Scientist: An arginine, the first of two side by side in a helix, stands out at this site on the HTH iclR-type domain-containing protein from Acinetobacter.

The target sequence is: MSKEYDFQTMDWCPSMHAVTQGEKMIRVLRQMMAKRGKTSVSDVMVLMEGNRRTVQRYLGQLEQAGYIQRDGATPAGFTVTEKTKQIFTVKVAA

The starting antibody Fv is: VH: QVQLVQSGAEVKKPGASVKVSCKAFGYTFTDYMIHWVRQAPGQGLEWVGWISPMFDKTGYAQKFQGRVTMTRDTSISTAYMELSRLRSDDTAVYYCARDDLGSGGFDIWGQGTMVTVSS VL: DIQMTQSPSSVSASVGDRVTIACRASESIDDFLNWYQQRPGKAPQLLIYAASTLQSGVPSRFSGSGSGTDFTLTINSLQPEDFATYYCQQDFSTPFTFGGGTKLEIK

Computed backbone of the complex, before any changes:
């Protein structure tokens, strides 16, 4: 039994949520790419919405996925990985 | 040694603006957030806002939104706070402070800048 | 905004006493709670971060405890230099609000 597609009750939020999360990631990584220094949890808190635990978790997920890396310092700083640099170095086809 | 050195005391009339500076020494300025905190005479501490010197991005407490501007000049390792449309209840000592990146605690504070607003 | 309520607002104590200062958050802030000491005419100094971790150089007579909404700063065996005002502060979410302060006075 197929469900009738109802545009009036369609929750736009799931589509916009996926795009918004992608835009957050692009914004964070691009800002980190633009800097020669390291990025802190507090720096990311100013770039995205969320409390400190949410941002810590997000950075942990980005690290686990291989987009950023810790410098081992106390306090820890983050820099982008080679994977991230390759994503942002794309030539536009003529 | 790590320290934050602020500009000197200011006396202003209501309606004016004030710009306080905060120069960083002994550490990589762009690696740490700068917070601004004020304290009215005999009163407690009040968070005004923060700036990421690396990203040149700010966040302000709602109470100050529209009247405060935080900036920085990375070439001289200096942060600034400008407060406009001053009123007598803006009279306070204004501190800059560095957050301790991992914990968010403010581990280094400037000496404070007294701003007096009086007619 | 997360409101931080300190108690008591002032306390009188003698050298050698044990003093406990309470701080309550209006919503859970996990362990994102800092304690500062402010001596008269001076900038605040960080004592404790993450609710219970002593900042480097802070004497072991200071300790912090708690998580969620209820936090405590304890000073064991007060020394003359401990007579100051103490502030809690949350760094969980902006604005990073402070408690109203607790003035510790010599009896």
């Amino acid at each position: 039994m197929s469900k009738e597609y109802d545009f009036q009750t369609m929750d736009w939020c799931p589509s916009m949520h996926a795009v918004t999360q992608g835009e957050k990631m692009i914004r964070v990584l691009r800002q980190m790419m633009a800097k020669r220094g390291k990025t802190s949890v507090s720096d990311v808190m100013v770039l995205m919405e969320g409390n400190r635990r949410t941002v810590q978790r997000y950075l942990g997920q980005l690290e686990q996925a291989g987009y950023i890396q810790r410098d081992g310092a106390t306090p820890a700083g983050f820099t982008v990985t080679e994977k991230t640099k390759q994503i942002f170095t794309v030539k536009v086809a003529a | 040694q790590v320290q934050l050195v602020q500009s000197g005391a200011e006396v202003k009339k209501p309606g004016a603006s004030v710009k306080v500076s905060c120069k960083a020494f002994g550490y990589t300025f762009t690696d740490y957030m700068i917070h601004w905190v004020r304290q009215a005479p005999g009163q407690g501490l009040e968070w005004v806002g923060w700036i990421s010197p690396m990203f040149d991005k700010t966040g302000y407490a709602q109470k100050f939104q529209g009247r405060v501007t935080m900036t920085r000049d990375t070439s001289i390792s200096t942060a600034y706070m400008e407060l406009s449309r001053l009123r007598s209840d803006d009279t306070a000592v204004y501190y800059c402070a560095r957050d301790d990146l991992g914990s968010g605690g403010f581990d280094i504070w400037g000496q404070g800048t007294m701003v007096t607003v009086s007619s | 905004d997360i409101q931080m309520t300190q108690s008591p607002s002032s306390v009188s104590a003698s050298v050698g006493d044990r003093v406990t200062i309470a701080c309550r958050a209006s919503e859970s802030i996990d362990d994102f709670l800092n304690w500062y000491q402010q001596r008269p005419g001076k900038a605040p100094q960080l004592l404790i971060y993450a609710a219970s971790t002593l900042q480097s150089g802070v004497p072991s007579r200071f300790s912090g405890s708690g998580s969620g909404t209820d936090f405590t700063l304890t000073i064991n065996s007060l020394q003359p230099e401990d007579f100051a005002t103490y502030y809690c502060q949350q760094d969980f979410s902006t604005p990073f609000t402070f408690g109203g302060g607790t003035k510790l006075e010599i009896k």

H: and L: mark the heavy and light chains, target residues have no prefix, and numbering is sequential along each chain.

Colleague: The structures and binding effects are all computed, so treat them as plausible estimates rather than measurements.

Scientist: What does L:F32D+L:S93D do, in CDR-L1 and CDR-L3?

Colleague: It is predicted to diminish binding greatly. Originally, L:F32 lies against R52, R53 and Q56, and L:S93 against N51. The candidate has no reliable pose, so its contacts are unknown. Aspartate may be a poor replacement for a ring resting on arginines despite its complementary charge, but either substitution could be responsible.

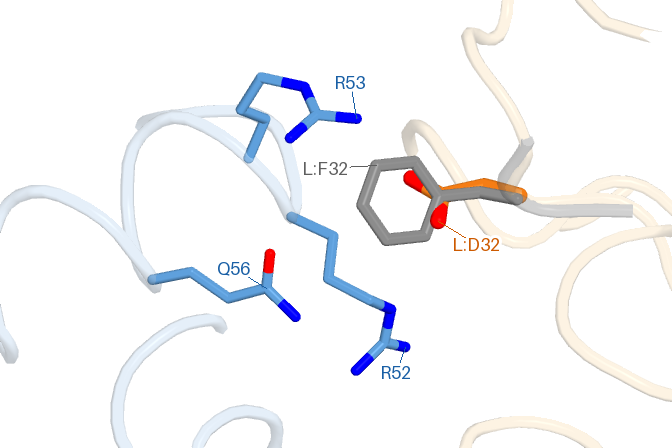
L:F32D overlaid on the earlier pose near R52, R53 and Q56, with the old side chain gray, the new one orange and target residues blue. In every panel, a dashed line is a polar contact in that particular model; the text follows the consensus of the predictions, so the two can differ.

Scientist: And L:F92L, in CDR-L3?

Colleague: This candidate is predicted to bind more tightly and becomes the working design. Leucine keeps phenylalanine's contact with N51 and the backbone-to-backbone hydrogen bond with R52, while adding packing against R52 and R53. Its branched side chain probably fits better along the arginines' hydrocarbon stems.

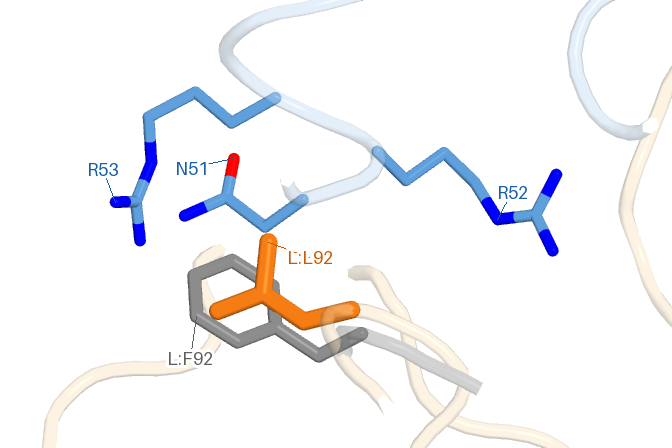
L:F92L beside N51, R52 and R53.

Scientist: What about H:S52Y+L:F96Y, in CDR-H2 and CDR-L3?

Colleague: The pair is predicted to bind far more weakly. In the working design, H:S52 hydrogen-bonds to D43 and L:F96 rests on M45. The candidate cannot be placed with confidence. Tyrosine might crowd the serine's space, or an added hydroxyl might sit poorly against methionine.

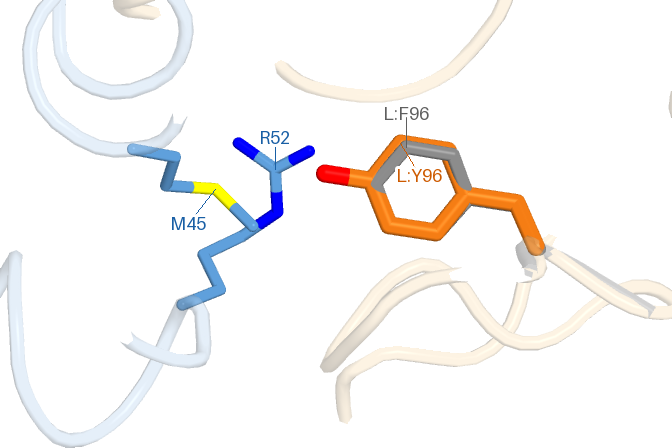
L:F96Y overlaid on the earlier pose near M45 and R52.

Scientist: How does H:F55T fare, in CDR-H2?

Colleague: It is predicted to diminish binding. Phenylalanine spans Q31, K35, D43 and L47, whereas threonine only grazes Q31. H:M54 also loses its backbone hydrogen bond to K35. Although H:K57 gains contact with L47, that apparently cannot replace the ring's broad surface.

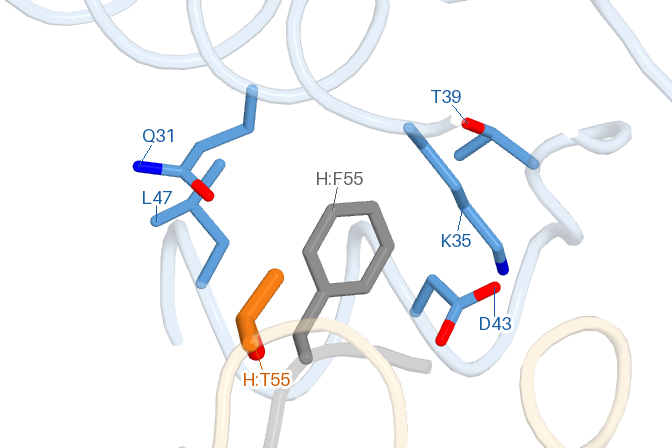
H:F55T among Q31, K35, T39, D43 and L47.

Scientist: And H:M54F+H:D99E, in CDR-H2 and CDR-H3?

Colleague: Together they are predicted to boost binding, and both are carried forward. H:F54 packs against A34 and K35, giving up methionine's G37 contact and backbone hydrogen bond to K35. H:E99 keeps the hydrogen bond to S42 and adds a salt bridge with R52, plausibly because glutamate reaches farther. Their contributions cannot be separated.

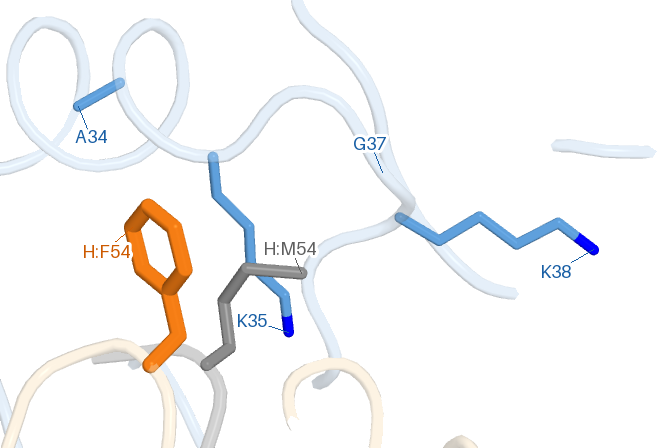
H:M54F near A34, K35, G37 and K38.

Scientist: What happens with H:F54E+L:L92S?

Colleague: Predicted binding is about the same, so the working design stays. H:E54 loses A34 packing, keeps K35 and hydrogen-bonds to the R36 backbone. L:S92 loses packing against N51 and R53 but retains the backbone bond with R52. The H:E99 salt bridge also disappears. An acid near this basic loop may offset those losses.

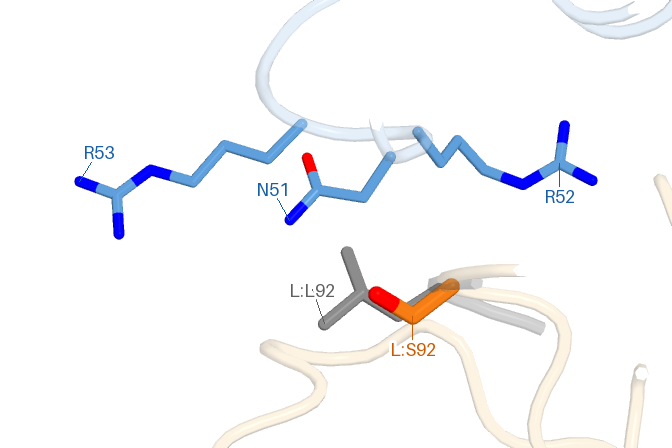
L:L92S beside N51, R52 and R53.

Scientist: How about H:F54Y+L:S28T, the latter in CDR-L1?

Colleague: Binding is predicted to hold steady, and neither is kept. Tyrosine stays against K35 and trades A34 packing for a hydrogen bond to that residue's backbone. L:T28 makes a backbone hydrogen bond to R53, which serine only brushes. These bonds may do little more than replace bonds to water.

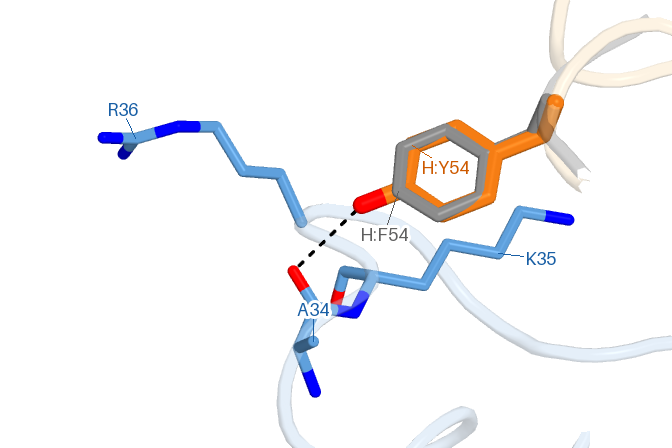
H:F54Y near A34, K35 and R36.

Scientist: And H:G102L+L:D30F, in CDR-H3 and CDR-L1?

Colleague: The prediction is essentially unchanged, so both are set aside. Leucine packs against A76 and F78, where glycine only skims S40, P75 and A76. L:F30 replaces a salt bridge to R53 with packing. A gain and a loss could cancel, or both could be unimportant.

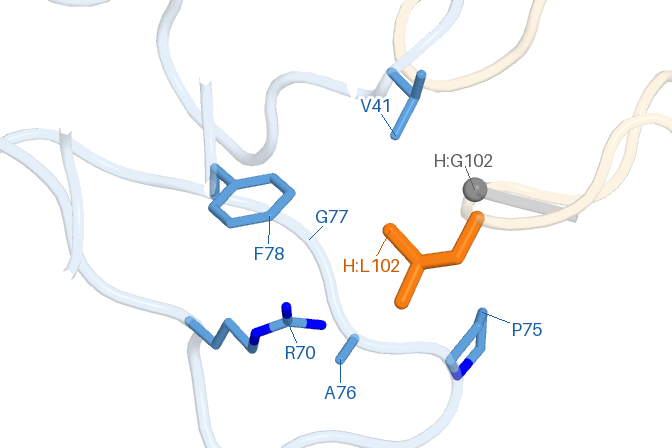
H:G102L near V41, R70, P75, A76 and F78.

Scientist: What of H:F54R+L:D91Q, the latter in CDR-L3?

Colleague: This candidate is predicted to bind about equally well and is not adopted. Arginine leaves A34, lies along K35, G37 and K38, and hydrogen-bonds to the R36 and K38 backbones. H:Y32 gains contact with P75, and H:M33 with D43. L:Q91 keeps its backbone bond to R52 but, being neutral, loses the salt bridge, perhaps balancing the gains.

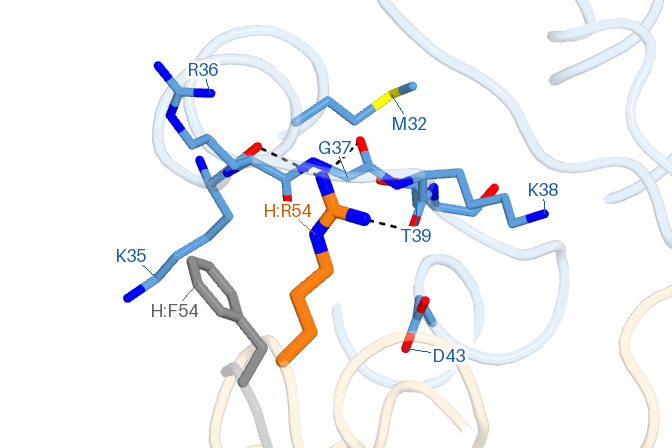
H:F54R beside K35, R36, G37 and K38.

Scientist: What does L:S93G do alone?

Colleague: It leaves predicted binding about level, and serine stays. Serine has only a glancing contact with N51 here, as glycine does with M45 and N51, so this side chain seems to contribute little.

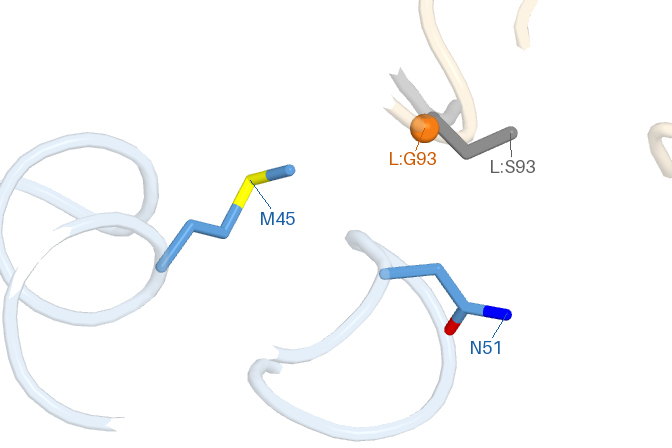
L:S93G near M45 and N51.

Scientist: And H:D31G, in CDR-H1?

Colleague: No real change in binding is predicted, so aspartate remains. It merely skirts K35, G37 and D43, and glycine just brushes K35. There is apparently little to lose.

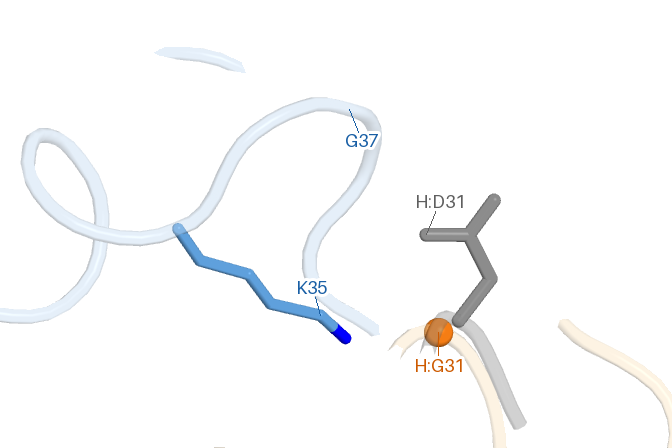
H:D31G near K35 and G37.

Scientist: How does H:K57V+H:G102D fare, in CDR-H2 and CDR-H3?

Colleague: It is predicted to bind more weakly. Valine rests on V46 as lysine does, and aspartate packs against P75, which glycine hardly reaches. These contacts do not explain the decline. Placing a charge against nonpolar proline could be costly, but so could removing the lysine.

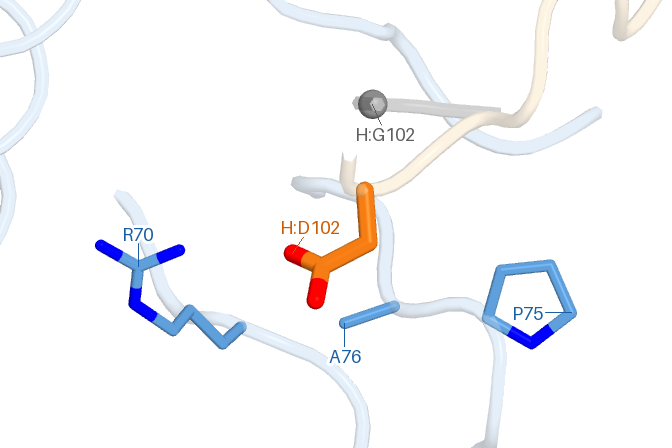
H:G102D near R70, P75 and A76.

Scientist: What about H:F55Y+H:L101P, in the same loops?

Colleague: The pair is predicted to boost binding and enters the working design. Tyrosine keeps phenylalanine's contacts, adds packing against T39, and hydrogen-bonds to T39 and the Q31 backbone. Proline settles against P75, whereas leucine only grazes K38, S40 and P75. H:D31 and H:Y32 now meet P75 too. A well-paired hydroxyl and a stiffer loop may both help.

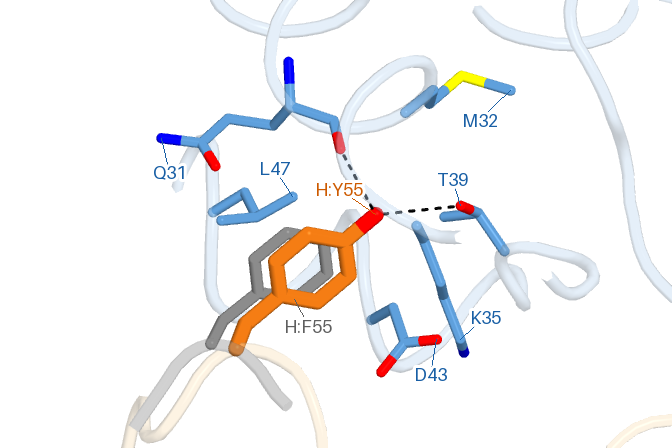
H:F55Y among Q31, K35, T39, D43 and L47.

Scientist: And L:D91V?

Colleague: Predicted binding hardly moves, and aspartate is retained. In this setting both residues hydrogen-bond to R52 through their backbone, which presumably makes the side chain replaceable.

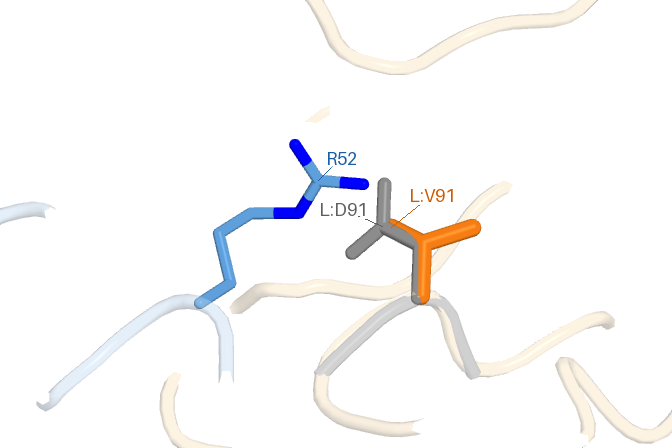
L:D91V beside R52.

Scientist: What comes of H:S52G+L:I29F, in CDR-H2 and CDR-L1?

Colleague: They are predicted to diminish binding sharply. Glycine loses serine's hydrogen bond to D43 and has no consistent target contact. L:F29, like isoleucine, scarcely reaches R53. The missing bond is the visible suspect, though a bulky ring could also disturb CDR-L1.

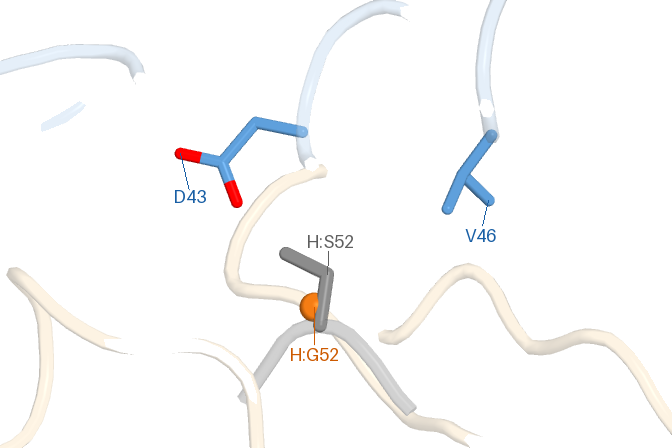
H:S52G near D43 and V46.

Scientist: And H:M33H+H:Y55F, in CDR-H1 and CDR-H2?

Colleague: This candidate is predicted to bind more weakly. Methionine packs against S42 and D43; histidine meets S42 and V46 and hydrogen-bonds to D43. Meanwhile H:S52 loses its own D43 bond and rests on V46, suggesting competition. H:F55 loses tyrosine's hydrogen bonds and T39 packing. The H:T30 backbone bond to K35 and the H:D31 contact with P75 also go. Either substitution could carry the cost.

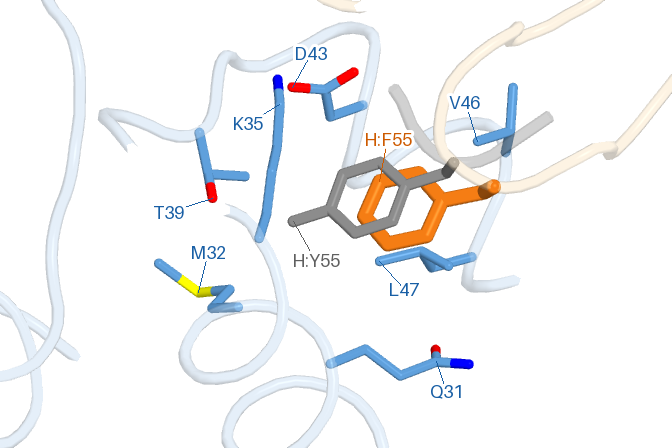
H:Y55F among Q31, K35, T39, D43 and L47.

Scientist: What does H:W50H do, in CDR-H2?

Colleague: Binding is predicted to stay much the same, and tryptophan is kept. It covers S42, M45 and V46, while histidine reaches only V46. A smaller ring appears sufficient.

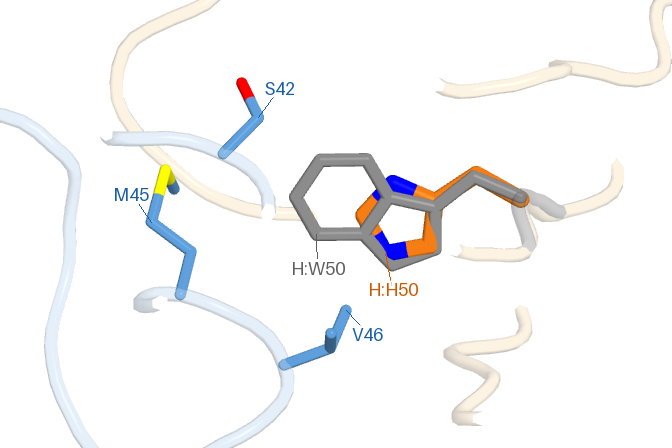
H:W50H near S42, M45 and V46.

Scientist: Which design ranks highest overall?

Colleague: The one carrying H:M54F+H:F55Y+H:D99E+H:L101P+L:F92L, which is predicted to bind far more tightly than the start, with a confidently modelled interface.

Its sequence is: VH: QVQLVQSGAEVKKPGASVKVSCKAFGYTFTDYMIHWVRQAPGQGLEWVGWISPFYDKTGYAQKFQGRVTMTRDTSISTAYMELSRLRSDDTAVYYCAREDPGSGGFDIWGQGTMVTVSS VL: DIQMTQSPSSVSASVGDRVTIACRASESIDDFLNWYQQRPGKAPQLLIYAASTLQSGVPSRFSGSGSGTDFTLTINSLQPEDFATYYCQQDLSTPFTFGGGTKLEIK

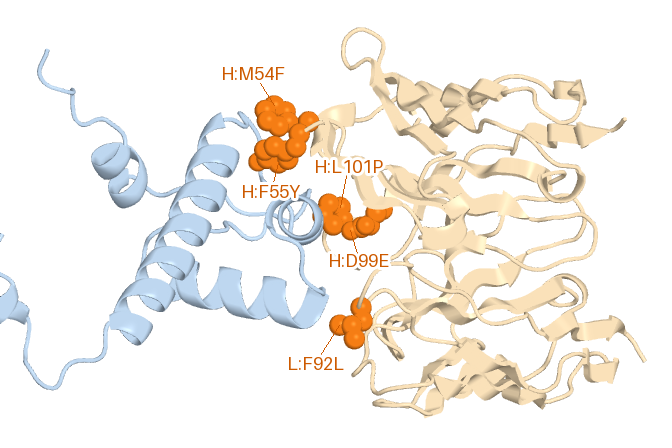
The whole final complex, with the target pale blue, the binder pale orange and side chains that differ from the start as orange spheres.

Scientist: So what does this target want from a binder?

Colleague: The predictions favor an aromatic ring at H:55 spanning Q31, K35, D43 and L47, probably best as a tyrosine that also bonds to T39 and Q31. Nearby, they favor a small hydrogen-bond donor at H:52 for D43. Around R52 and R53, the preferred arrangement has phenylalanine at L:32, leucine at L:92 and backbone hydrogen bonds from L:91 and L:92. Glutamate at H:99, reaching S42 and R52, and proline at H:101, against P75, also belong to the best design, though each is supported only as part of a pair.

H:31, H:50, H:54 and L:91 tolerate the alternatives described, as L:93 does glycine, and extra contacts alone do not ensure tighter predicted binding. The predictions argue against shrinking H:55 to threonine. With less certainty, because the substitutions come in pairs, they also discourage enlarging or removing the H:52 side chain, competing with it for D43, and putting aspartate at L:32 or H:102.